# Designing a nanobody against a DUF4058 family protein

The target is a DUF4058 family protein from Planctomycetia, possibly a single domain of it, and the binder is a nanobody (VHH).

Target sequence: MLHDWSKTSGWEGVHDIWIVELLRNIKGQLPEPYRAYIGSVPTLTIGAATGRPDIAVGRWQLEGPPDLVQESLDEEGNAAFEPDEEVATIVLDPQTAVFVTEHGRLVAALELVSPRNKDRHTARATYLARYLTYLHQGANLLLVDVHPRPLQFSFPDALAEQLQIHQPACAAPCSVAYRVGEPAAQGGRMLAIWRRSLHVGQPLPLMPLPLTISLAIPVDLQTTYQRAAEDAYLA

Starting nanobody: EVQLVESGGGLVQAGGSLRLSCAASGSISNVFQIGWYRQAPGKQRVVVASITADGEKIYSNSVKGRFTISRDNAKNTVYLQMNSLKPEDTAVYYCWLLDRRMDFYWGQGTQVTVSS

Predicted starting complex, target first:
Amino acid sequence: MLHDWSKTSGWEGVHDIWIVELLRNIKGQLPEPYRAYIGSVPTLTIGAATGRPDIAVGRWQLEGPPDLVQESLDEEGNAAFEPDEEVATIVLDPQTAVFVTEHGRLVAALELVSPRNKDRHTARATYLARYLTYLHQGANLLLVDVHPRPLQFSFPDALAEQLQIHQPACAAPCSVAYRVGEPAAQGGRMLAIWRRSLHVGQPLPLMPLPLTISLAIPVDLQTTYQRAAEDAYLA
Amino acid sequence: EVQLVESGGGLVQAGGSLRLSCAASGSISNVFQIGWYRQAPGKQRVVVASITADGEKIYSNSVKGRFTISRDNAKNTVYLQMNSLKPEDTAVYYCWLLDRRMDFYWGQGTQVTVSS
């Protein structure tokens, strides 16, 4: 049964366990040659390693915001009384997702939305861009968002706005599957969308994770969530 | 809306064969996917075989070469022919269907027990 995450603490622990349970559920259903893994970015789509990661957590830290001005992080115990400028780089480890590949090509991503993905404008912009990147590259996407807050925002609605899709509002908690078709002759791609509302106190639905236009696998959100919640000592 | 009823399970010795049938209450000719899952005691439900929307047959690695999925659209029935059965094939086998709206339907399951 879905907990009320507007009133429940401990999401980070549930997220970490749930992503692993989801990986196990997906791996048990993938036919050859598909593979699944957990990561912050789809590292297998790069193929050859160049020794310069431009897509990993370390890349975020290595590449950092351009032009960081960083003064005096006085870890020596000396107080920096009046620095000219002090800039804190908030290094956010990109949230992990489940990725499915075929011969190293990204086919699908499953993303568990966390409150920190949507609690600030910059976080919303970052994760919206991440989801748009999947779709623009022809990868399929399954979003799962069990967090009703903030009430005025959902990634499915933000995606619909950016893609200029006229559709009913899809408030969180929700899950949405996206299947991206082949490029059309006029440009663009056909996008198939399946939305399911999620309800506190009810079991989570099975959701399709599309792999191709003719193949999807069922993702058992309820069983995986229940295992994660139990291991995280939720009631 | 669609109801699925499995039959053909039972007890069989290792190396034996069984044929499972799944009767659907409605047409299966226009579904997105149809197939079989199994659940061994204490384990999660896993895919065995499926027929995709374009008619491709997909098998898990553990059953490839031993199991054959087929369907008869006129009878709204899907079959699983299971040959060279092993004790690790012991499970409840579920027929499942994914319609064009991406809604999943499951049968109640049929027990298959393979004795060594």
């Amino acid at each position: 049964m879905l907990h009320d995450w507007s009133k429940t603490s401990g999401w980070e622990g549930v997220h970490d366990i749930w992503i692993v349970e989801l990986l196990r559920n997906i791996k048990g259903q993938l036919p050859e040659p598909y593979r699944a893994y957990i990561g912050s970015v789809p590292t297998l789509t790069i193929g050859a390693a160049t020794g310069r990661p431009d897509i990993a957590v370390g890349r975020w830290q290595l590449e950092g915001p351009p032009d960081l001005v960083q003064e005096s992080l006085d870890e020596e115990g000396n107080a920096a009384f009046e620095p000219d400028e002090e800039v804190a780089t908030i290094v956010l480890d990109p949230q992990t997702a489940v990725f499915v590949t075929e011969h190293g090509r990204l086919v699908a991503a499953l993303e568990l939305v966390s409150p920190r993905n949507k609690d600030r404008h910059t976080a919303r912009a970052t994760y919206l861009a991440r989801y748009l990147t999947y779709l623009h590259q022809g990868a399929n996407l399954l979003l799962v968002d069990v967090h009703p807050r903030p009430l005025q925002f959902s990634f499915p609605d933000a995606l619909a706005e950016q893609l200029q899709i006229h559709q009913p509002a899809c408030a969180a908690p929700c899950s949405v599957a996206y299947r991206v078709g082949e490029p059309a002759a006029q440009g663009g791609r056909m996008l198939a969308i399946w939305r399911r509302s999620l309800h506190v106190g009810q079991p989570l639905p099975l959701m399709p994770l599309p792999l191709t236009i003719s193949l999807a696998i069922p993702v058992d959100l309820q069983t995986t969530y229940q295992r994660a919640a139990e291991d995280a000592y939720l009631a | 809306e669609v109801q699925l009823v499995e039959s053909g399970g039972g007890l069989v010795q290792a190396g034996g064969s069984l044929r499972l049938s799944c009767a659907a209450s409605g047409s299966i000719s226009n579904v997105f996917q149809i197939g079989w899952y199994r659940q061994a005691p204490g384990k999660q439900r896993v895919v065995v075989a499926s027929i995709t929307a374009d008619g491709e047959k997909i098998y898990s690695n553990s059953v490839k070469g031993r199991f054959t999925i087929s369907r008869d659209n006129a009878k709204n029935t899907v079959y699983l022919q299971m040959n060279s059965l092993k004790p690790e094939d012991t499970a409840v086998y579920y027929c499942w269907l994914l319609d064009r709206r991406m809604d999943f339907y499951w049968g109640q399951g049929t027990q298959v027990t393979v004795s060594s």

Residues are numbered sequentially along each chain, not by an antibody scheme. All structures and effects here are computed rather than measured, with each effect drawn from a comparison of predicted interfaces.

Much of the site lies on the target's strands and loop between Leu206 and Pro218, a mostly hydrophobic surface that includes Met207, Pro208, Ile213, Ser214, Leu215 and Ala216. Target Arg179, Trp194 and Arg196 lie on strands nearby. A target helix bearing Arg24, Gly28 and Gln29 leads into a loop with Pro31 and Glu32. The nanobody meets this site with its three CDR loops and part of its framework. Each trial makes one substitution in the running best, initially the starting design.

## Trial 1: F32E

If F32E is applied to the binder, binding is predicted to fall sharply. Phe32, in CDR1, rests against target Ile213, Ser214, Leu215 and Ala216. With glutamate there, the nanobody cannot be placed reliably on the target. A charged carboxylate is probably a poor replacement for a ring covering a largely nonpolar patch.

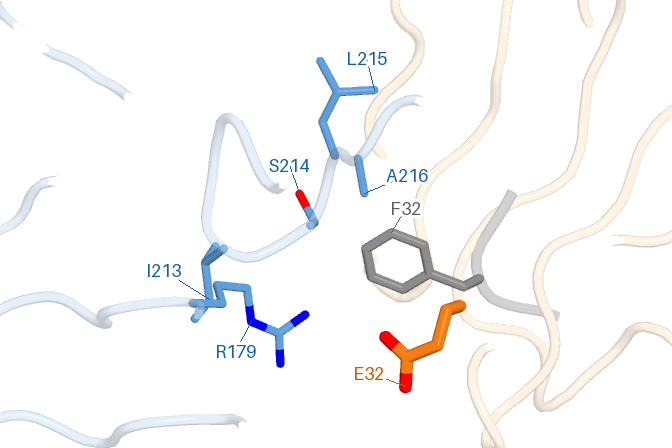
F32E, with the old side chain in gray, the new one in orange, and target Arg179 and Ile213 to Ala216 in blue. These views use one predicted model apiece and draw its polar contacts as dashes; a bond that most other predictions lack is treated as absent in the text.

## Trial 2: K57L

With K57L, predicted binding improves. Neither lysine nor leucine at this CDR2 position makes a lasting contact with the target, so contacts do not explain the gain. An indirect effect on loop shape or charge is possible. K57L is carried forward in the running best.

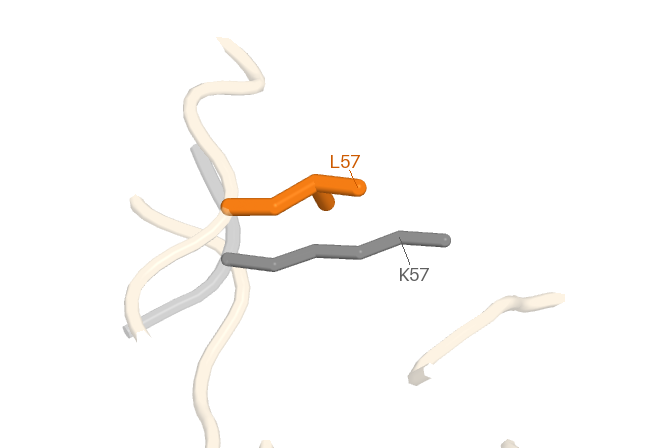
K57L, with no target residue near enough to be drawn.

## Trial 3: Q33F

Variant Q33F has far lower predicted affinity than the running best. Gln33, in CDR1, lies against target Leu215 and Ala216 and hydrogen-bonds to the Ala216 backbone. The variant has no dependable binding mode. Phenylalanine's side chain cannot make that bond, which suggests that this spot needs a polar partner despite its nonpolar neighbours.

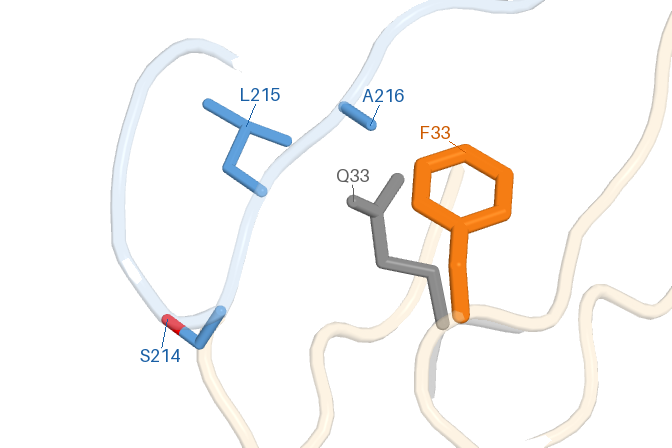
Q33F beside target Ser214, Leu215 and Ala216.

## Trial 4: W96H

If the binder takes W96H, binding is expected to go down. Trp96, at the base of CDR3, only grazes target Ala216, and histidine makes no consistent contact. Elsewhere, binder Gln33 loses its packing against target Ala216, and binder Ile58 loses target Leu215. The large indole may help to position the surrounding binding surface.

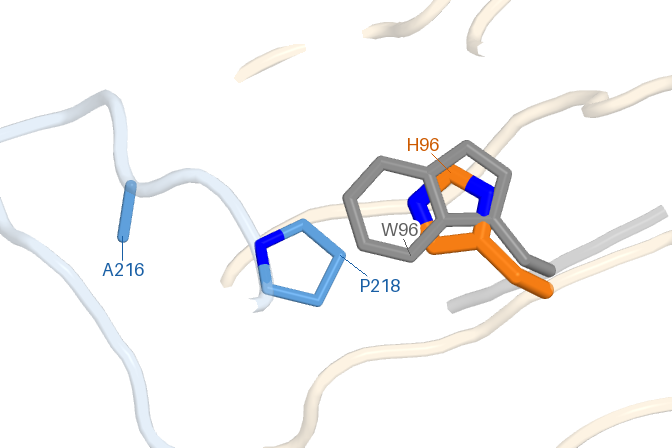
W96H beside target Ala216 and Pro218.

## Trial 5: L98A

With L98A, modelled binding improves greatly. Leu98, in CDR3, only brushes target Ala216, and alanine has no regular contact there. However, binder Trp96 now meets target Pro218, binder Met102 reaches target Ala216, and binder Val47 forms a backbone-to-backbone hydrogen bond with target Gly28. Removing bulk plausibly lets the surfaces settle together.

Binder Gln33 again stops packing against target Ala216, so that loss alone is unlikely to explain trial 4. L98A joins K57L in the running best.

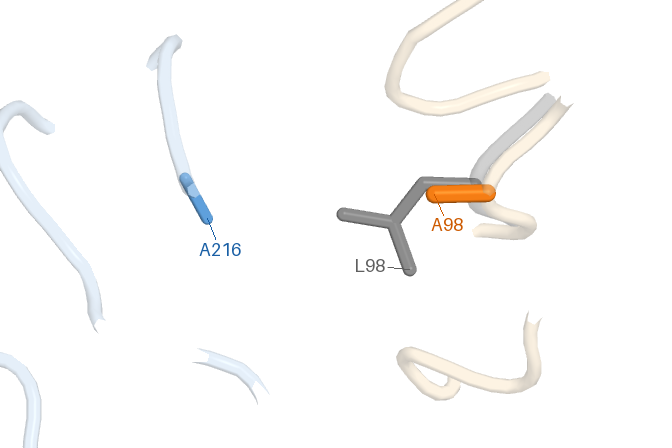
L98A beside target Ala216.

## Trial 6: A53P

Variant A53P shows decreased predicted affinity relative to the running best. Ala53, in CDR2, touches target Ser214, and their backbones share a hydrogen bond. Proline stays in contact but loses the bond, as expected of a residue with no backbone NH. Binder Asp54 also loses its hydrogen bond and packing with that serine, so the cost probably reflects a disturbed local network.

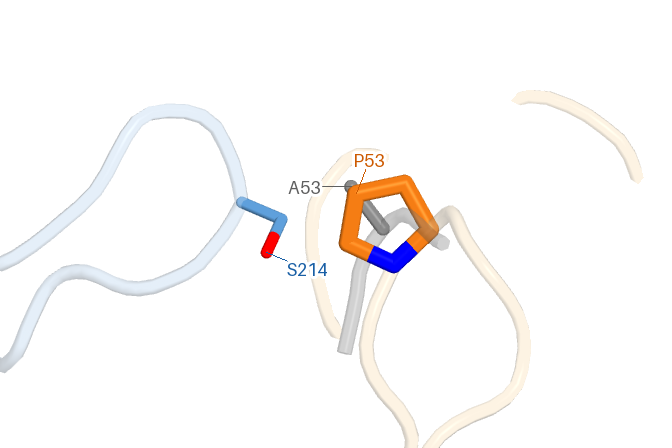
A53P beside target Ser214.

## Trial 7: T52E

If T52E is introduced, computed binding goes down. Thr52, in CDR2, sits against target Ser214 and Leu215. Glutamate keeps these contacts and adds a hydrogen bond to Ser214, so the contacts alone do not account for the decline. Partly burying a charge may cost more than the new bond returns.

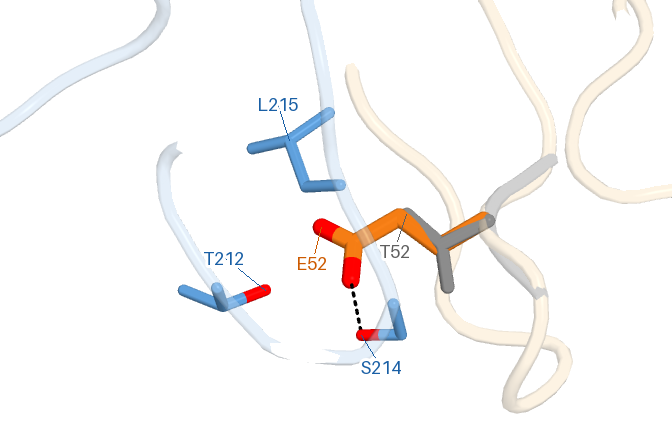
T52E beside target Thr212, Ser214 and Leu215.

## Trial 8: I58P

With I58P, predicted binding weakens. Ile58, in CDR2, spans target Pro31 and Leu215, which are distant in sequence. Proline retains only the Pro31 contact. The likely cost is the loss of a hydrophobic bridge between these parts of the site.

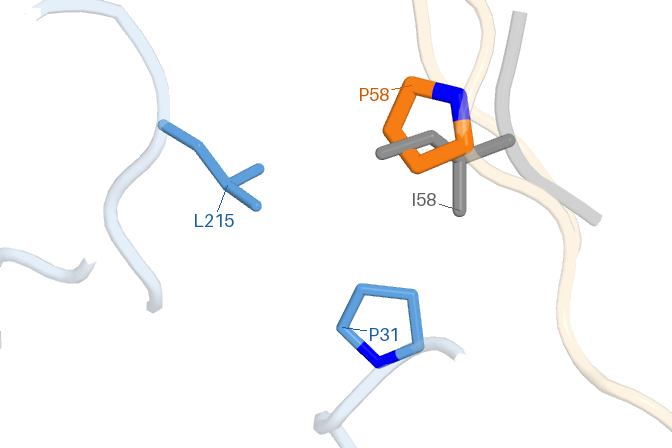
I58P beside target Pro31 and Leu215.

## Trial 9: A53S

Variant A53S roughly matches the running best in predicted affinity. Serine preserves alanine's packing and backbone hydrogen bond with target Ser214, and its hydroxyl adds a bond to that residue's backbone. The addition brings no clear benefit, perhaps because it merely replaces a bond to water. The running best keeps Ala53.

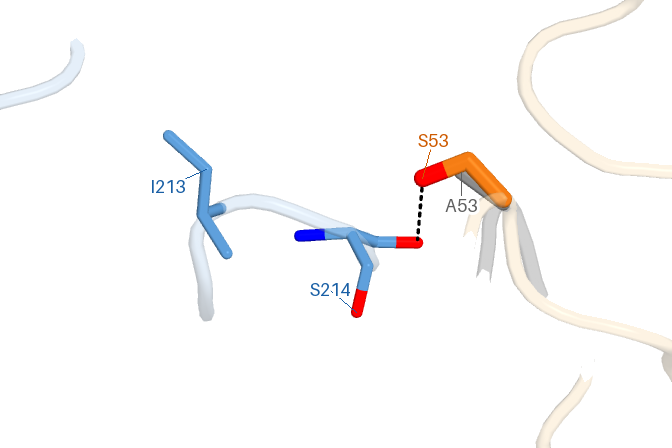
A53S beside target Ile213 and Ser214.

## Trial 10: R101V

If R101V is applied, binding is predicted to drop. Arg101, in CDR3, hydrogen-bonds through its backbone to target Arg196, whereas valine's backbone bonds to target Trp194 instead. Arginine's side chain has no direct partner, so it may contribute through charge, solvation or the shape of the loop.

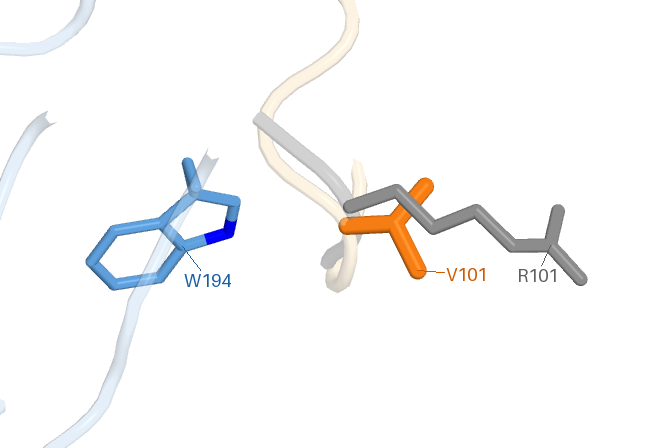
R101V beside target Trp194.

## Trial 11: R101Y

With R101Y, modelled binding weakens. Tyrosine keeps the backbone hydrogen bond to target Arg196, leaving the result unexplained by contacts. Since the design suffers whether or not that bond survives, the common cause is more likely the loss of the arginine side chain itself.

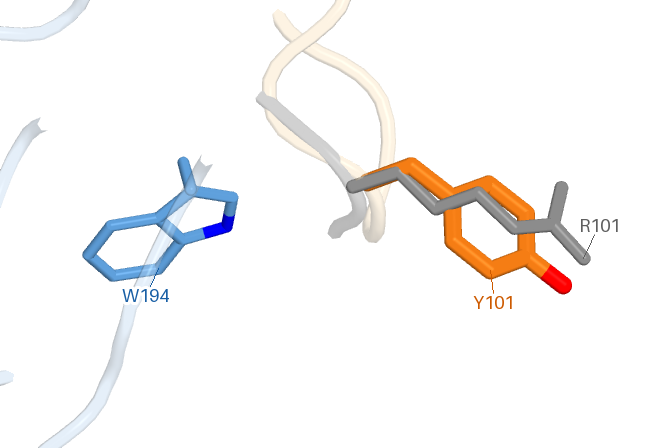
R101Y beside target Trp194.

## Trial 12: F32D

Variant F32D falls far below the running best in computed affinity. Where Phe32 covers target Ile213 through Ala216, aspartate only skims Ser214. Binder Ala53 also loses its backbone bond and packing with target Ser214, although binder Gln33 regains its packing against target Ala216. Together with F32E, this suggests that an acidic side chain cannot replace the ring, which may also help to seat CDR2.

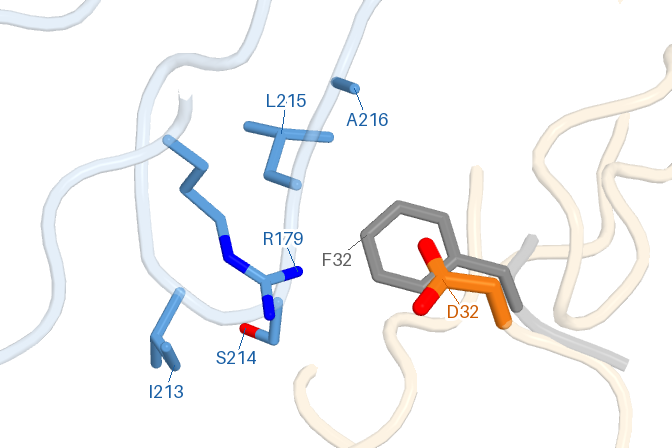
F32D beside target Arg179 and Ile213 to Ala216.

## Trial 13: I58M

If the binder carries I58M, binding is expected to decline. Methionine, like proline, keeps the contact with target Pro31 and loses the one with target Leu215. Hydrophobicity alone therefore seems insufficient, and isoleucine's branched shape may be what lets it touch both.

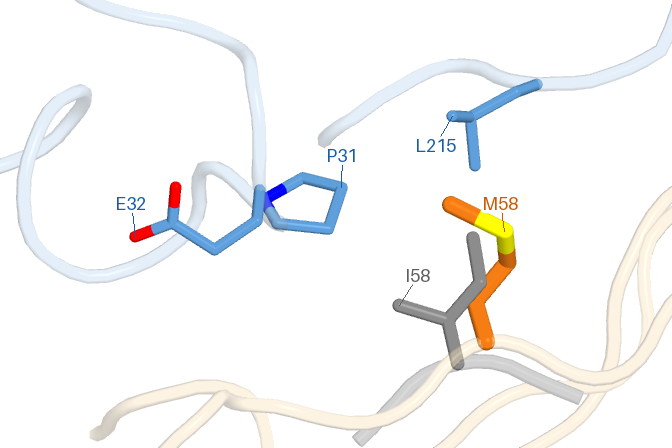
I58M beside target Pro31, Glu32 and Leu215.

## Trial 14: F104V

With F104V, predicted binding weakens greatly. Phe104, in CDR3, nestles against target Leu206, Met207, Pro208 and Pro218. The valine variant yields no trustworthy arrangement of the complex. Although nonpolar, valine probably cannot cover this broad patch as the ring does.

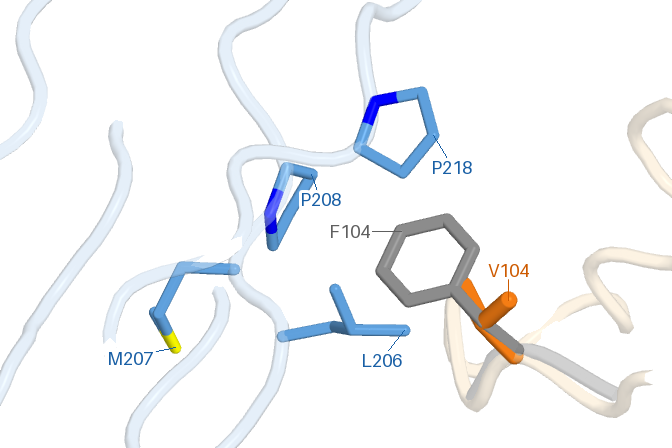
F104V beside target Leu206, Met207, Pro208 and Pro218.

## Trial 15: Q33P

Variant Q33P has much lower modelled affinity than the running best. In the running best, Gln33 touches target Leu215 and still hydrogen-bonds to the target Ala216 backbone. With proline, the nanobody's placement becomes uncertain. Proline and phenylalanine both lack the side-chain amide, which points to that bond as important, though proline may also distort CDR1.

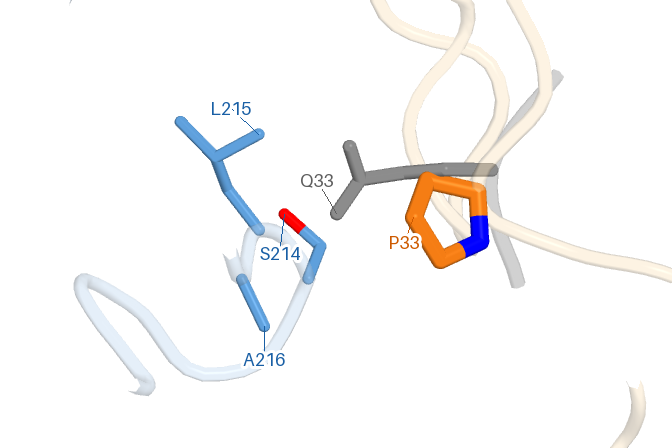
Q33P beside target Ser214, Leu215 and Ala216.

## Trial 16: F104L

If F104L is made, binding is predicted to go down steeply. Leucine still touches target Leu206, Met207, Pro208 and Pro218. Elsewhere, binder Met102 loses target Ala216, and binder Gln44 trades its hydrogen bond to the target Arg24 backbone for simple packing. Touching the same residues need not mean fitting them equally well, and the larger, flat ring probably seats the nanobody better.

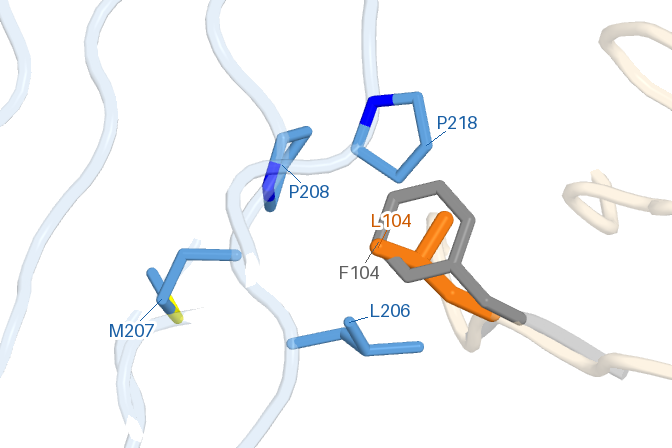
F104L beside target Leu206, Met207, Pro208 and Pro218.

## Trial 17: F104E

With F104E, computed binding weakens severely. No reliable complex emerges, so glutamate's contacts cannot be assigned. The substitution removes the ring and would bring a charge to the nonpolar patch around target Leu206 and Pro218, both probably unfavorable.

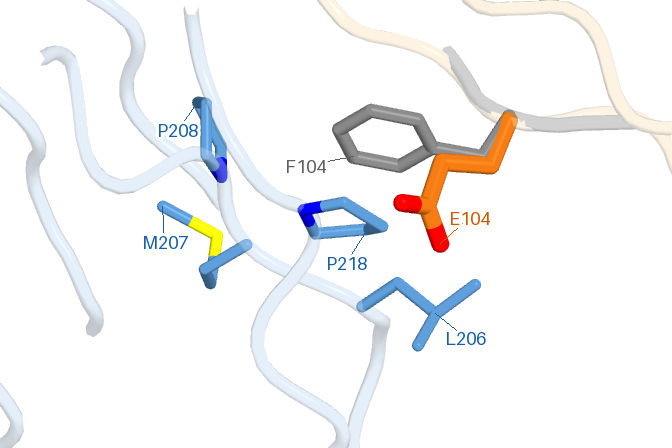
F104E laid onto the earlier design's pose, beside target Leu206, Met207, Pro208 and Pro218.

## The final design

The overall best design carries K57L and L98A. It is predicted to bind far better than the starting nanobody, and its interface is modelled with confidence.

Final nanobody: EVQLVESGGGLVQAGGSLRLSCAASGSISNVFQIGWYRQAPGKQRVVVASITADGELIYSNSVKGRFTISRDNAKNTVYLQMNSLKPEDTAVYYCWLADRRMDFYWGQGTQVTVSS

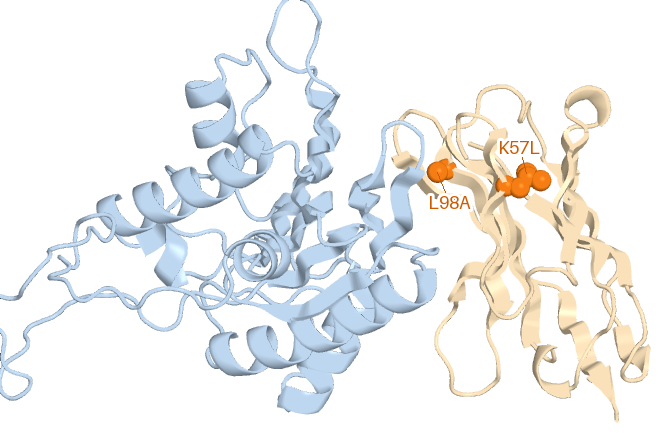
The whole final complex, with the target in pale blue, the binder in pale orange, and the side chains changed by K57L and L98A as orange spheres.

## What this target wants from a binder

The predictions favor aromatic rings at binder positions 32 and 104, with Phe32 over target Ile213 to Ala216 and Phe104 against target Leu206, Met207, Pro208 and Pro218. They also favor isoleucine at binder position 58, bridging target Pro31 and Leu215.

Hydrogen bonds to the target's backbone appear to complement this packing. Binder Gln33 supplies an amide for target Ala216, while position 53 suits a small residue with a backbone NH, alanine or serine, facing target Ser214. In CDR3, the predictions prefer bulky Trp96, small Ala98 and Arg101. In CDR2 they prefer leucine to lysine at 57, although neither holds a target contact.

The changes to avoid in the binder, on these predictions, are acidic residues at 32, 52 and 104, proline at 33, 53 and 58, phenylalanine at 33, methionine at 58, and smaller aliphatic side chains in place of Phe104.